The starting design is a nanobody that lays aromatic side chains from its CDR loops and framework across an ankyrin repeat domain-containing protein from Wolbachia. They cover a hydrophobic patch including target Phe10, Leu13, Ile14, Leu25 and Tyr44, with polar contacts around it. All structures and binding effects here are computed estimates, untested by experiment.

Target sequence: MNRFVTPQYFYRLINFRDQSSESTLLHQAVISNNTDAIEALLKYGANPLLKNKEGNIPLDLAQGNAREALIQSMKDQAQSKKKKVLDVIV

Starting nanobody: QVQLQESGGGLEQAGDSLRLSCAASGLTSSIYFMGWFRQAPGKEREFVAYIFSPFGGTYYTNSVKGRFTISRDNAKNTVYLQMNSLKPEDTAVYYCARFDFLDRGGEPERKEYWGQGTQVTVSS

Numbering runs sequentially along each chain, not by an antibody scheme. Residues belong to the binder unless marked as the target's. Each mutant builds on the working design, the best so far.

## Positions 33 and 101

Phe33 and Phe101 both touch target Phe10 and Ile14. Is Phe33Tyr + Phe101Met worth making?

Probably not; binding is predicted to fall. Tyr33 adds a hydrogen bond to the backbone of target Ile14, and Met101 trades target Ala40 for Leu41. Burying a hydroxyl or removing a ring may cost more than that bond returns.

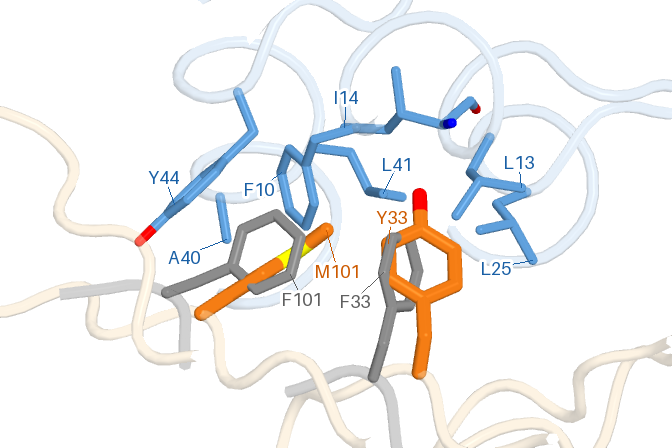
Phe33Tyr + Phe101Met near target Phe10, Ile14 and Tyr44, with old side chains gray, new ones orange and target residues blue. Dashes in these pictures mark polar contacts in a single prediction; the text goes by what most predictions agree on, which may be fewer bonds.

## Positions 59, 111 and 112

Tyr59 in CDR2 lies against target Phe16, Asp18 and Leu25, Glu112 bonds to target Val5's backbone, and Lys111 has no lasting partner. How would binding shift with Tyr59Lys + Lys111Gln + Glu112Asp?

It is predicted to strengthen, and this becomes the working design. Lys59 keeps those neighbors and forms a salt bridge with target Asp18. That charge pairing seems the likeliest contributor, since Gln111 and Asp112 make little or no contact.

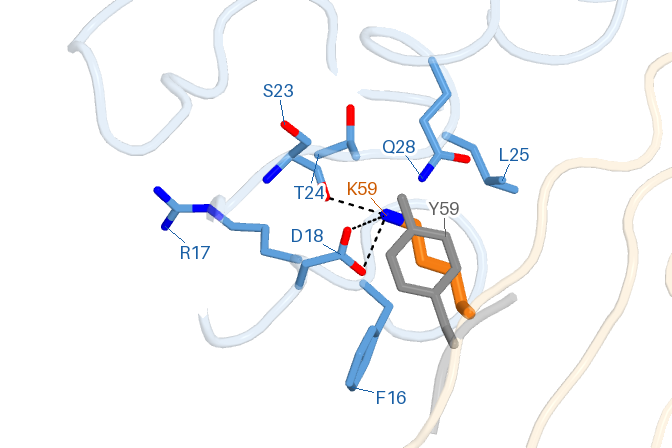
Tyr59Lys beside target Phe16, Asp18 and Leu25.

## Positions 103 and 112

In CDR3, Asp103 pairs with target Lys43, while Asp112 grazes target Val5. Is Asp103Ser + Asp112Thr better, worse or equivalent?

Worse, by prediction. The binder shifts, and Ser103 offers target Lys43 only a backbone hydrogen bond. Thr112 remains marginal, so the missing salt bridge is a plausible cause.

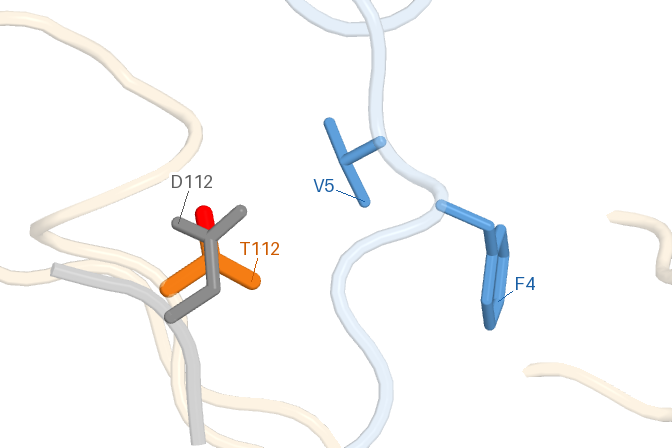
Asp112Thr beside target Phe4 and Val5.

## Positions 99 and 110

Phe99 in CDR3 covers target Val5, Phe10 and Leu13; Arg110 touches target Phe10 and bonds to target Val5's backbone. Is Phe99Pro + Arg110Met tolerated without loss of affinity?

No, predicted affinity drops sharply. The binder cannot be placed reliably, leaving its contacts unknown. Proline restricts the backbone and lacks an amide hydrogen, so it may distort the base of CDR3.

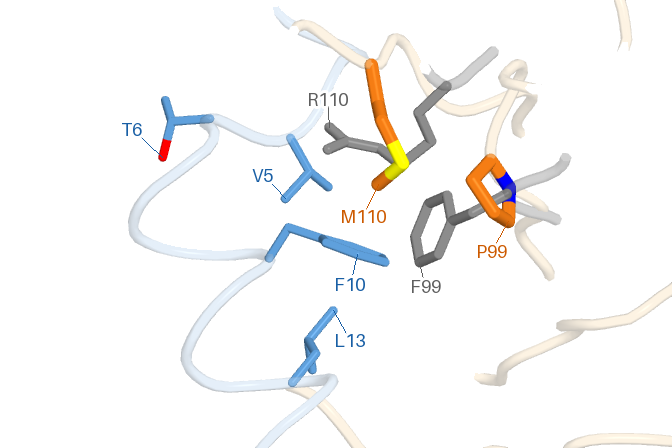
Phe99Pro + Arg110Met laid onto the earlier pose, near target Val5, Phe10 and Leu13.

## Positions 54 and 103

Pro54 in CDR2 rests on target Asp36 and Ala37, and Asp103 pairs with target Lys43. Would Pro54Ser + Asp103Leu be worthwhile?

Probably not; weaker binding is expected. In a shifted pose, Ser54 hydrogen-bonds to target Gln28, and Leu103 meets target Asp36 and Glu39. A greasy side chain among acids likely replaces the salt bridge poorly.

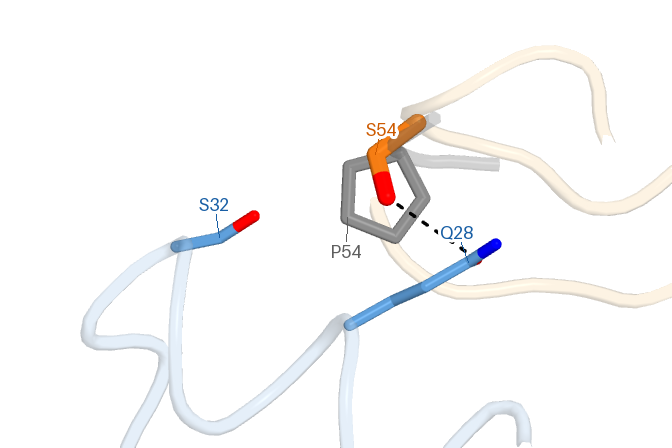
Pro54Ser near target Gln28 and Ser32, with the old binder laid onto the new pose.

## Positions 33, 55 and 106

Phe33 touches target Ile14 and Leu25, Phe55 spans target Gln28, Ala29, Asn34 and Ala37, and Gly106 skims target Lys43. What would Phe33Tyr + Phe55Met + Gly106Ser do to binding?

It is expected to weaken greatly. No dependable pose emerges, so contacts cannot show which edit is responsible.

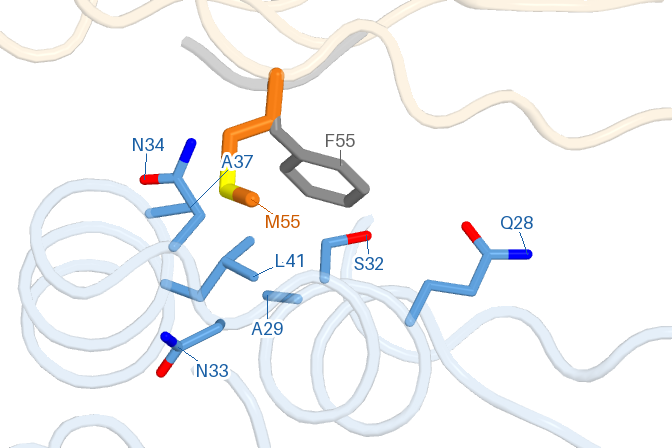
Phe55Met laid onto the earlier pose, near target Gln28, Ala29 and Ala37.

## Positions 52 and 112

Phe52 in CDR2 sits against target Leu25, Ala37 and Leu41, while Asp112 brushes target Val5. How does Phe52Ile + Asp112Arg compare with the working design?

It is a much worse binder in the model. The pose moves, taking Ile52 to target Phe16 and Leu25, and Arg112 to target Phe4. The ring may be needed to seat CDR2, though the charge reversal could also matter.

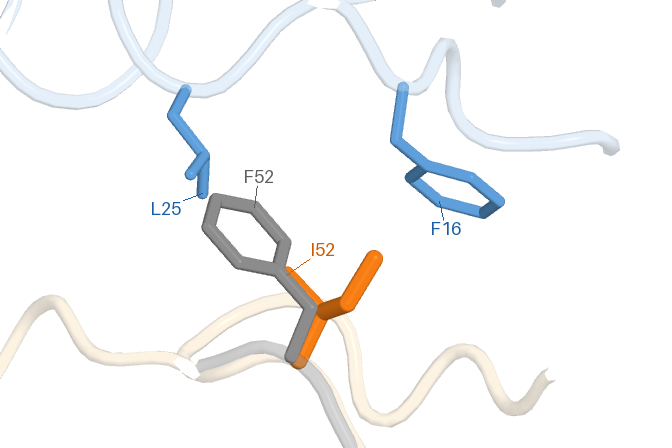
Phe52Ile near target Phe16 and Leu25, with the old binder laid onto the new pose.

## Positions 33 and 106

Phe33 reaches from CDR1 to target Ile14 and Leu25; Gly106 hardly meets target Lys43. Does affinity hold with Phe33Val + Gly106Ser?

No, a large loss is predicted. Val33 touches only target Leu13, and Ser106 stays peripheral. Valine may be too short for this patch, or CDR3 may need glycine's flexibility.

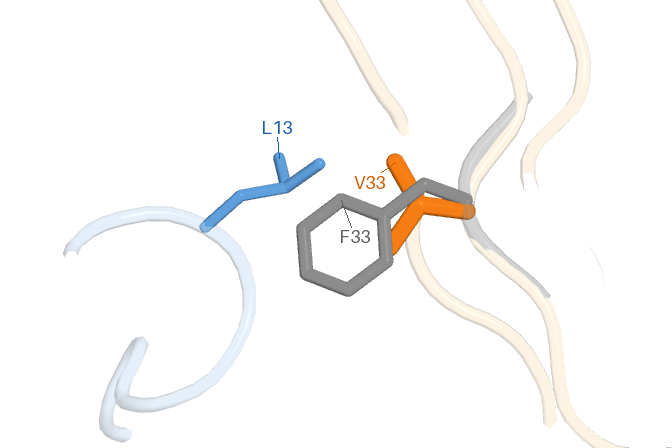
Phe33Val beside target Leu13, with the old binder laid onto the new pose.

## Positions 99 and 110 again

Phe99 and Arg110 both engage target Val5 and Phe10. Is Phe99Pro + Arg110Tyr worth trying?

Probably not; computed binding falls steeply, with no trustworthy placement. Proline is common to both mutants of this pair, making it the main suspect and leaving tyrosine's own effect unknown.

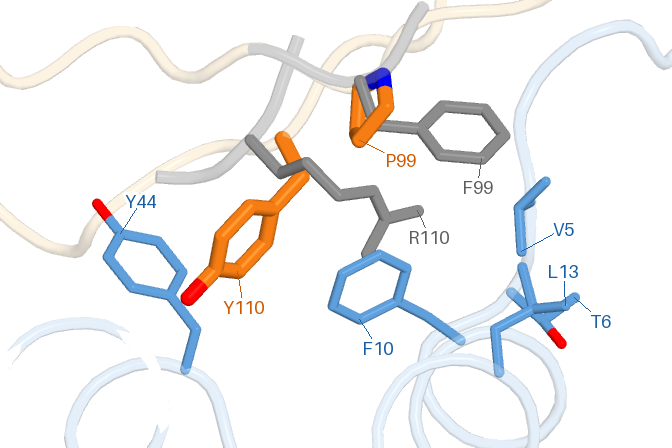
Phe99Pro + Arg110Tyr laid onto the earlier pose, near target Val5, Phe10 and Tyr44.

## Positions 101 and 112

Phe101 lies against target Phe10 and Tyr44, and Asp112 just reaches target Val5. How would binding respond to Phe101Trp + Asp112Glu?

It would likely weaken, according to the model. Trp101 adds target Ile14, and Glu112 meets target Phe4 and Val5, but Leu102 loses its backbone hydrogen bond to target Tyr44. The larger ring may nudge the loop out of place.

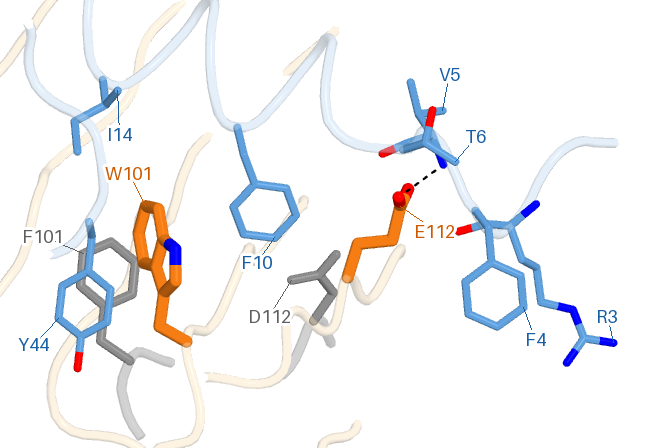
Phe101Trp + Asp112Glu near target Phe4, Val5, Phe10 and Tyr44.

## Positions 33, 54 and 101

Phe33 touches target Ile14 and Leu25, Pro54 rests on target Asp36 and Ala37, and Phe101 meets target Phe10 and Tyr44. How does Phe33Tyr + Pro54Glu + Phe101Gln compare with the working design?

It is predicted to be far worse, with no reliable pose. Polar groups may suit the hydrophobic patch poorly, and target Asp36 could repel the binder's Glu54.

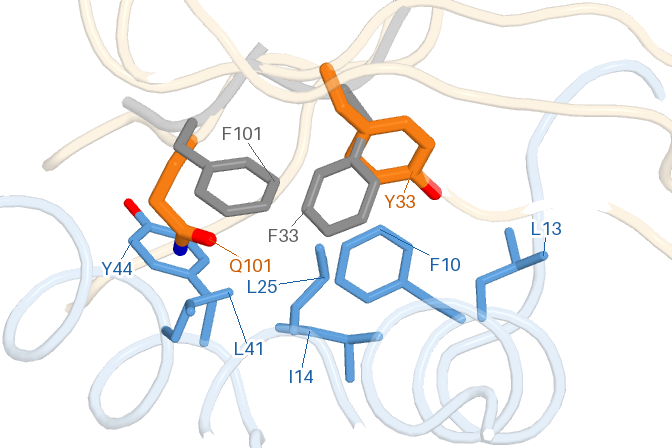
Phe33Tyr + Phe101Gln laid onto the earlier pose, near target Phe10, Ile14 and Tyr44.

## Positions 108 and 110

Pro108 rests on target Lys43 and Tyr44, while Arg110 engages target Val5 and Phe10. Is Pro108Gly + Arg110Asp tolerated without loss of affinity?

No, modeled affinity falls. Neither new residue holds a stable contact, probably because both are too small to reach; glycine may also loosen CDR3.

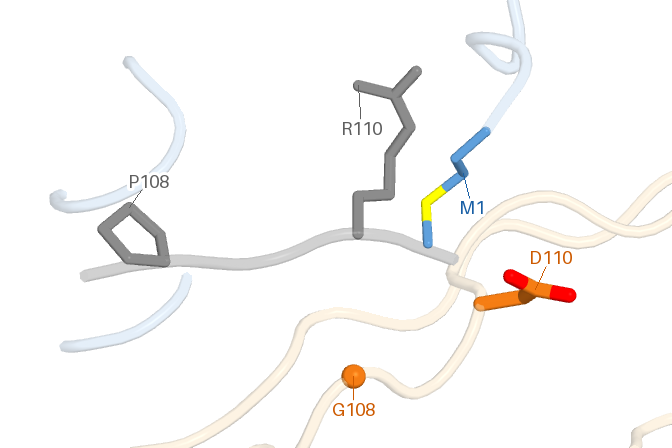
Pro108Gly + Arg110Asp with target Met1, the old binder laid onto the new pose.

## Positions 31, 59 and 99

Ile31 touches target Ala40, Lys59 pairs with target Asp18, and Phe99 covers target Val5, Phe10 and Leu13. Is Ile31Thr + Lys59Tyr + Phe99Pro worth making?

Probably not; predicted binding is far weaker and the pose unresolved. Tyrosine cannot keep the salt bridge, but the starting design accommodates that residue, so suspicion again falls on proline.

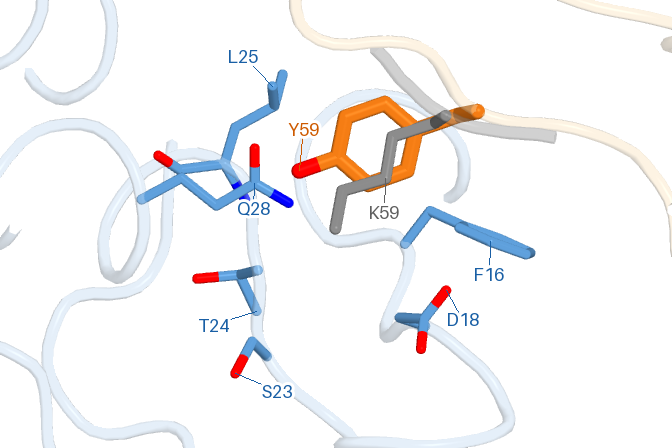
Lys59Tyr beside target Phe16, Asp18 and Leu25.

## Positions 104 and 110

Arg104 has no lasting partner, and Arg110 engages target Val5 and Phe10. How would binding shift with Arg104Tyr + Arg110Phe?

It is predicted to strengthen, and both edits join the working design. Phe110 nestles against target Arg3, Pro7 and Phe10, with a backbone hydrogen bond to that arginine. Tyr104 makes no stable contact, so the new packing at 110 is the likelier cause.

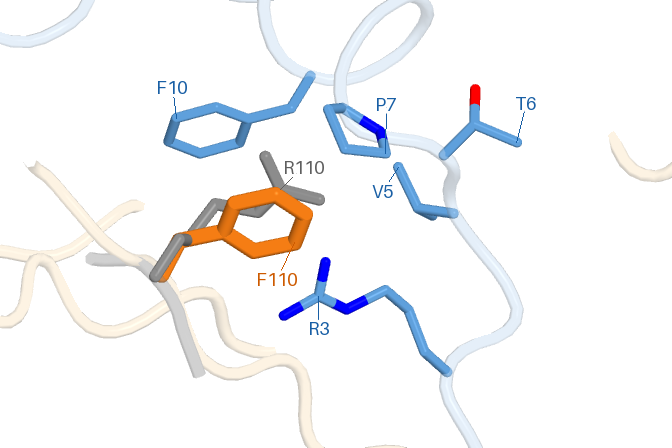
Arg110Phe among target Arg3, Pro7 and Phe10.

## Positions 33 and 57

Phe33 now touches target Phe10, Ile14 and Leu25, while Gly57 in CDR2 grazes target Leu25 and Gln28. Is Phe33Met + Gly57Phe better, worse or equivalent?

Better, by prediction, and both edits are kept. Phe57 spreads over target Leu25, Gln28, Ala29 and Ser32, and Met33 meets target Phe10 and Leu13. The ring probably fills unused space, while flexible methionine keeps position 33 hydrophobic.

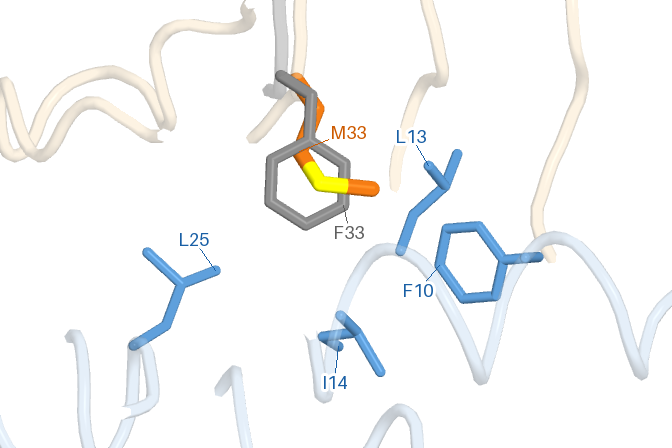
Phe33Met near target Phe10, Leu13, Ile14 and Leu25.

## Positions 99 and 112

Phe99 covers target Val5, Phe10 and Leu13; Asp112 now touches target Arg3 and Val5 and bonds to target Phe4's backbone. Is Phe99Ile + Asp112Glu tolerated?

Yes, predicted affinity is about unchanged, and the working design stays as it is. Ile99 gives up target Leu13, while Glu112 adds a bond to target Val5's backbone. Position 99 apparently can do without a ring.

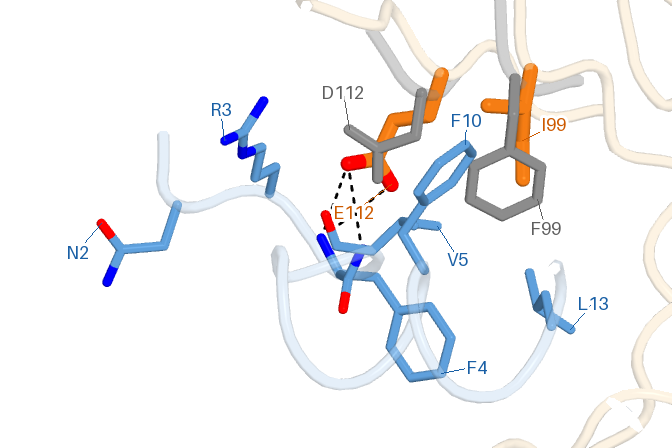
Phe99Ile + Asp112Glu near target Phe4, Val5, Phe10 and Leu13.

## What does this target want?

The best design carries Phe33Met + Gly57Phe + Tyr59Lys + Arg104Tyr + Arg110Phe + Lys111Gln + Glu112Asp. It is predicted to bind far better than the start, with a confidently modeled interface.

Final nanobody: QVQLQESGGGLEQAGDSLRLSCAASGLTSSIYMMGWFRQAPGKEREFVAYIFSPFGFTKYTNSVKGRFTISRDNAKNTVYLQMNSLKPEDTAVYYCARFDFLDYGGEPEFQDYWGQGTQVTVSS

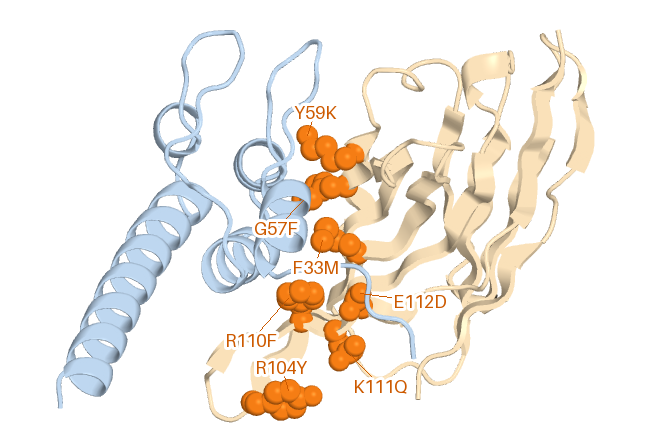
The final complex, with the target pale blue, the binder pale orange and changed side chains as orange spheres.

The predictions favor broad hydrophobic coverage: Met33, Phe99, Phe101 and Phe110 around target Phe10, and the binder's Tyr50, Phe52 and Phe57 around target Leu25. At the edges they favor complementary charges, with Lys59 facing target Asp18 and Asp103 facing target Lys43.

They disfavor proline at 99, shrinking 33 to valine or 52 to isoleucine, adding polar groups to the hydrophobic center, and replacing Phe101 or Asp103. Because every mutant combines edits, these preferences for single positions remain inferences.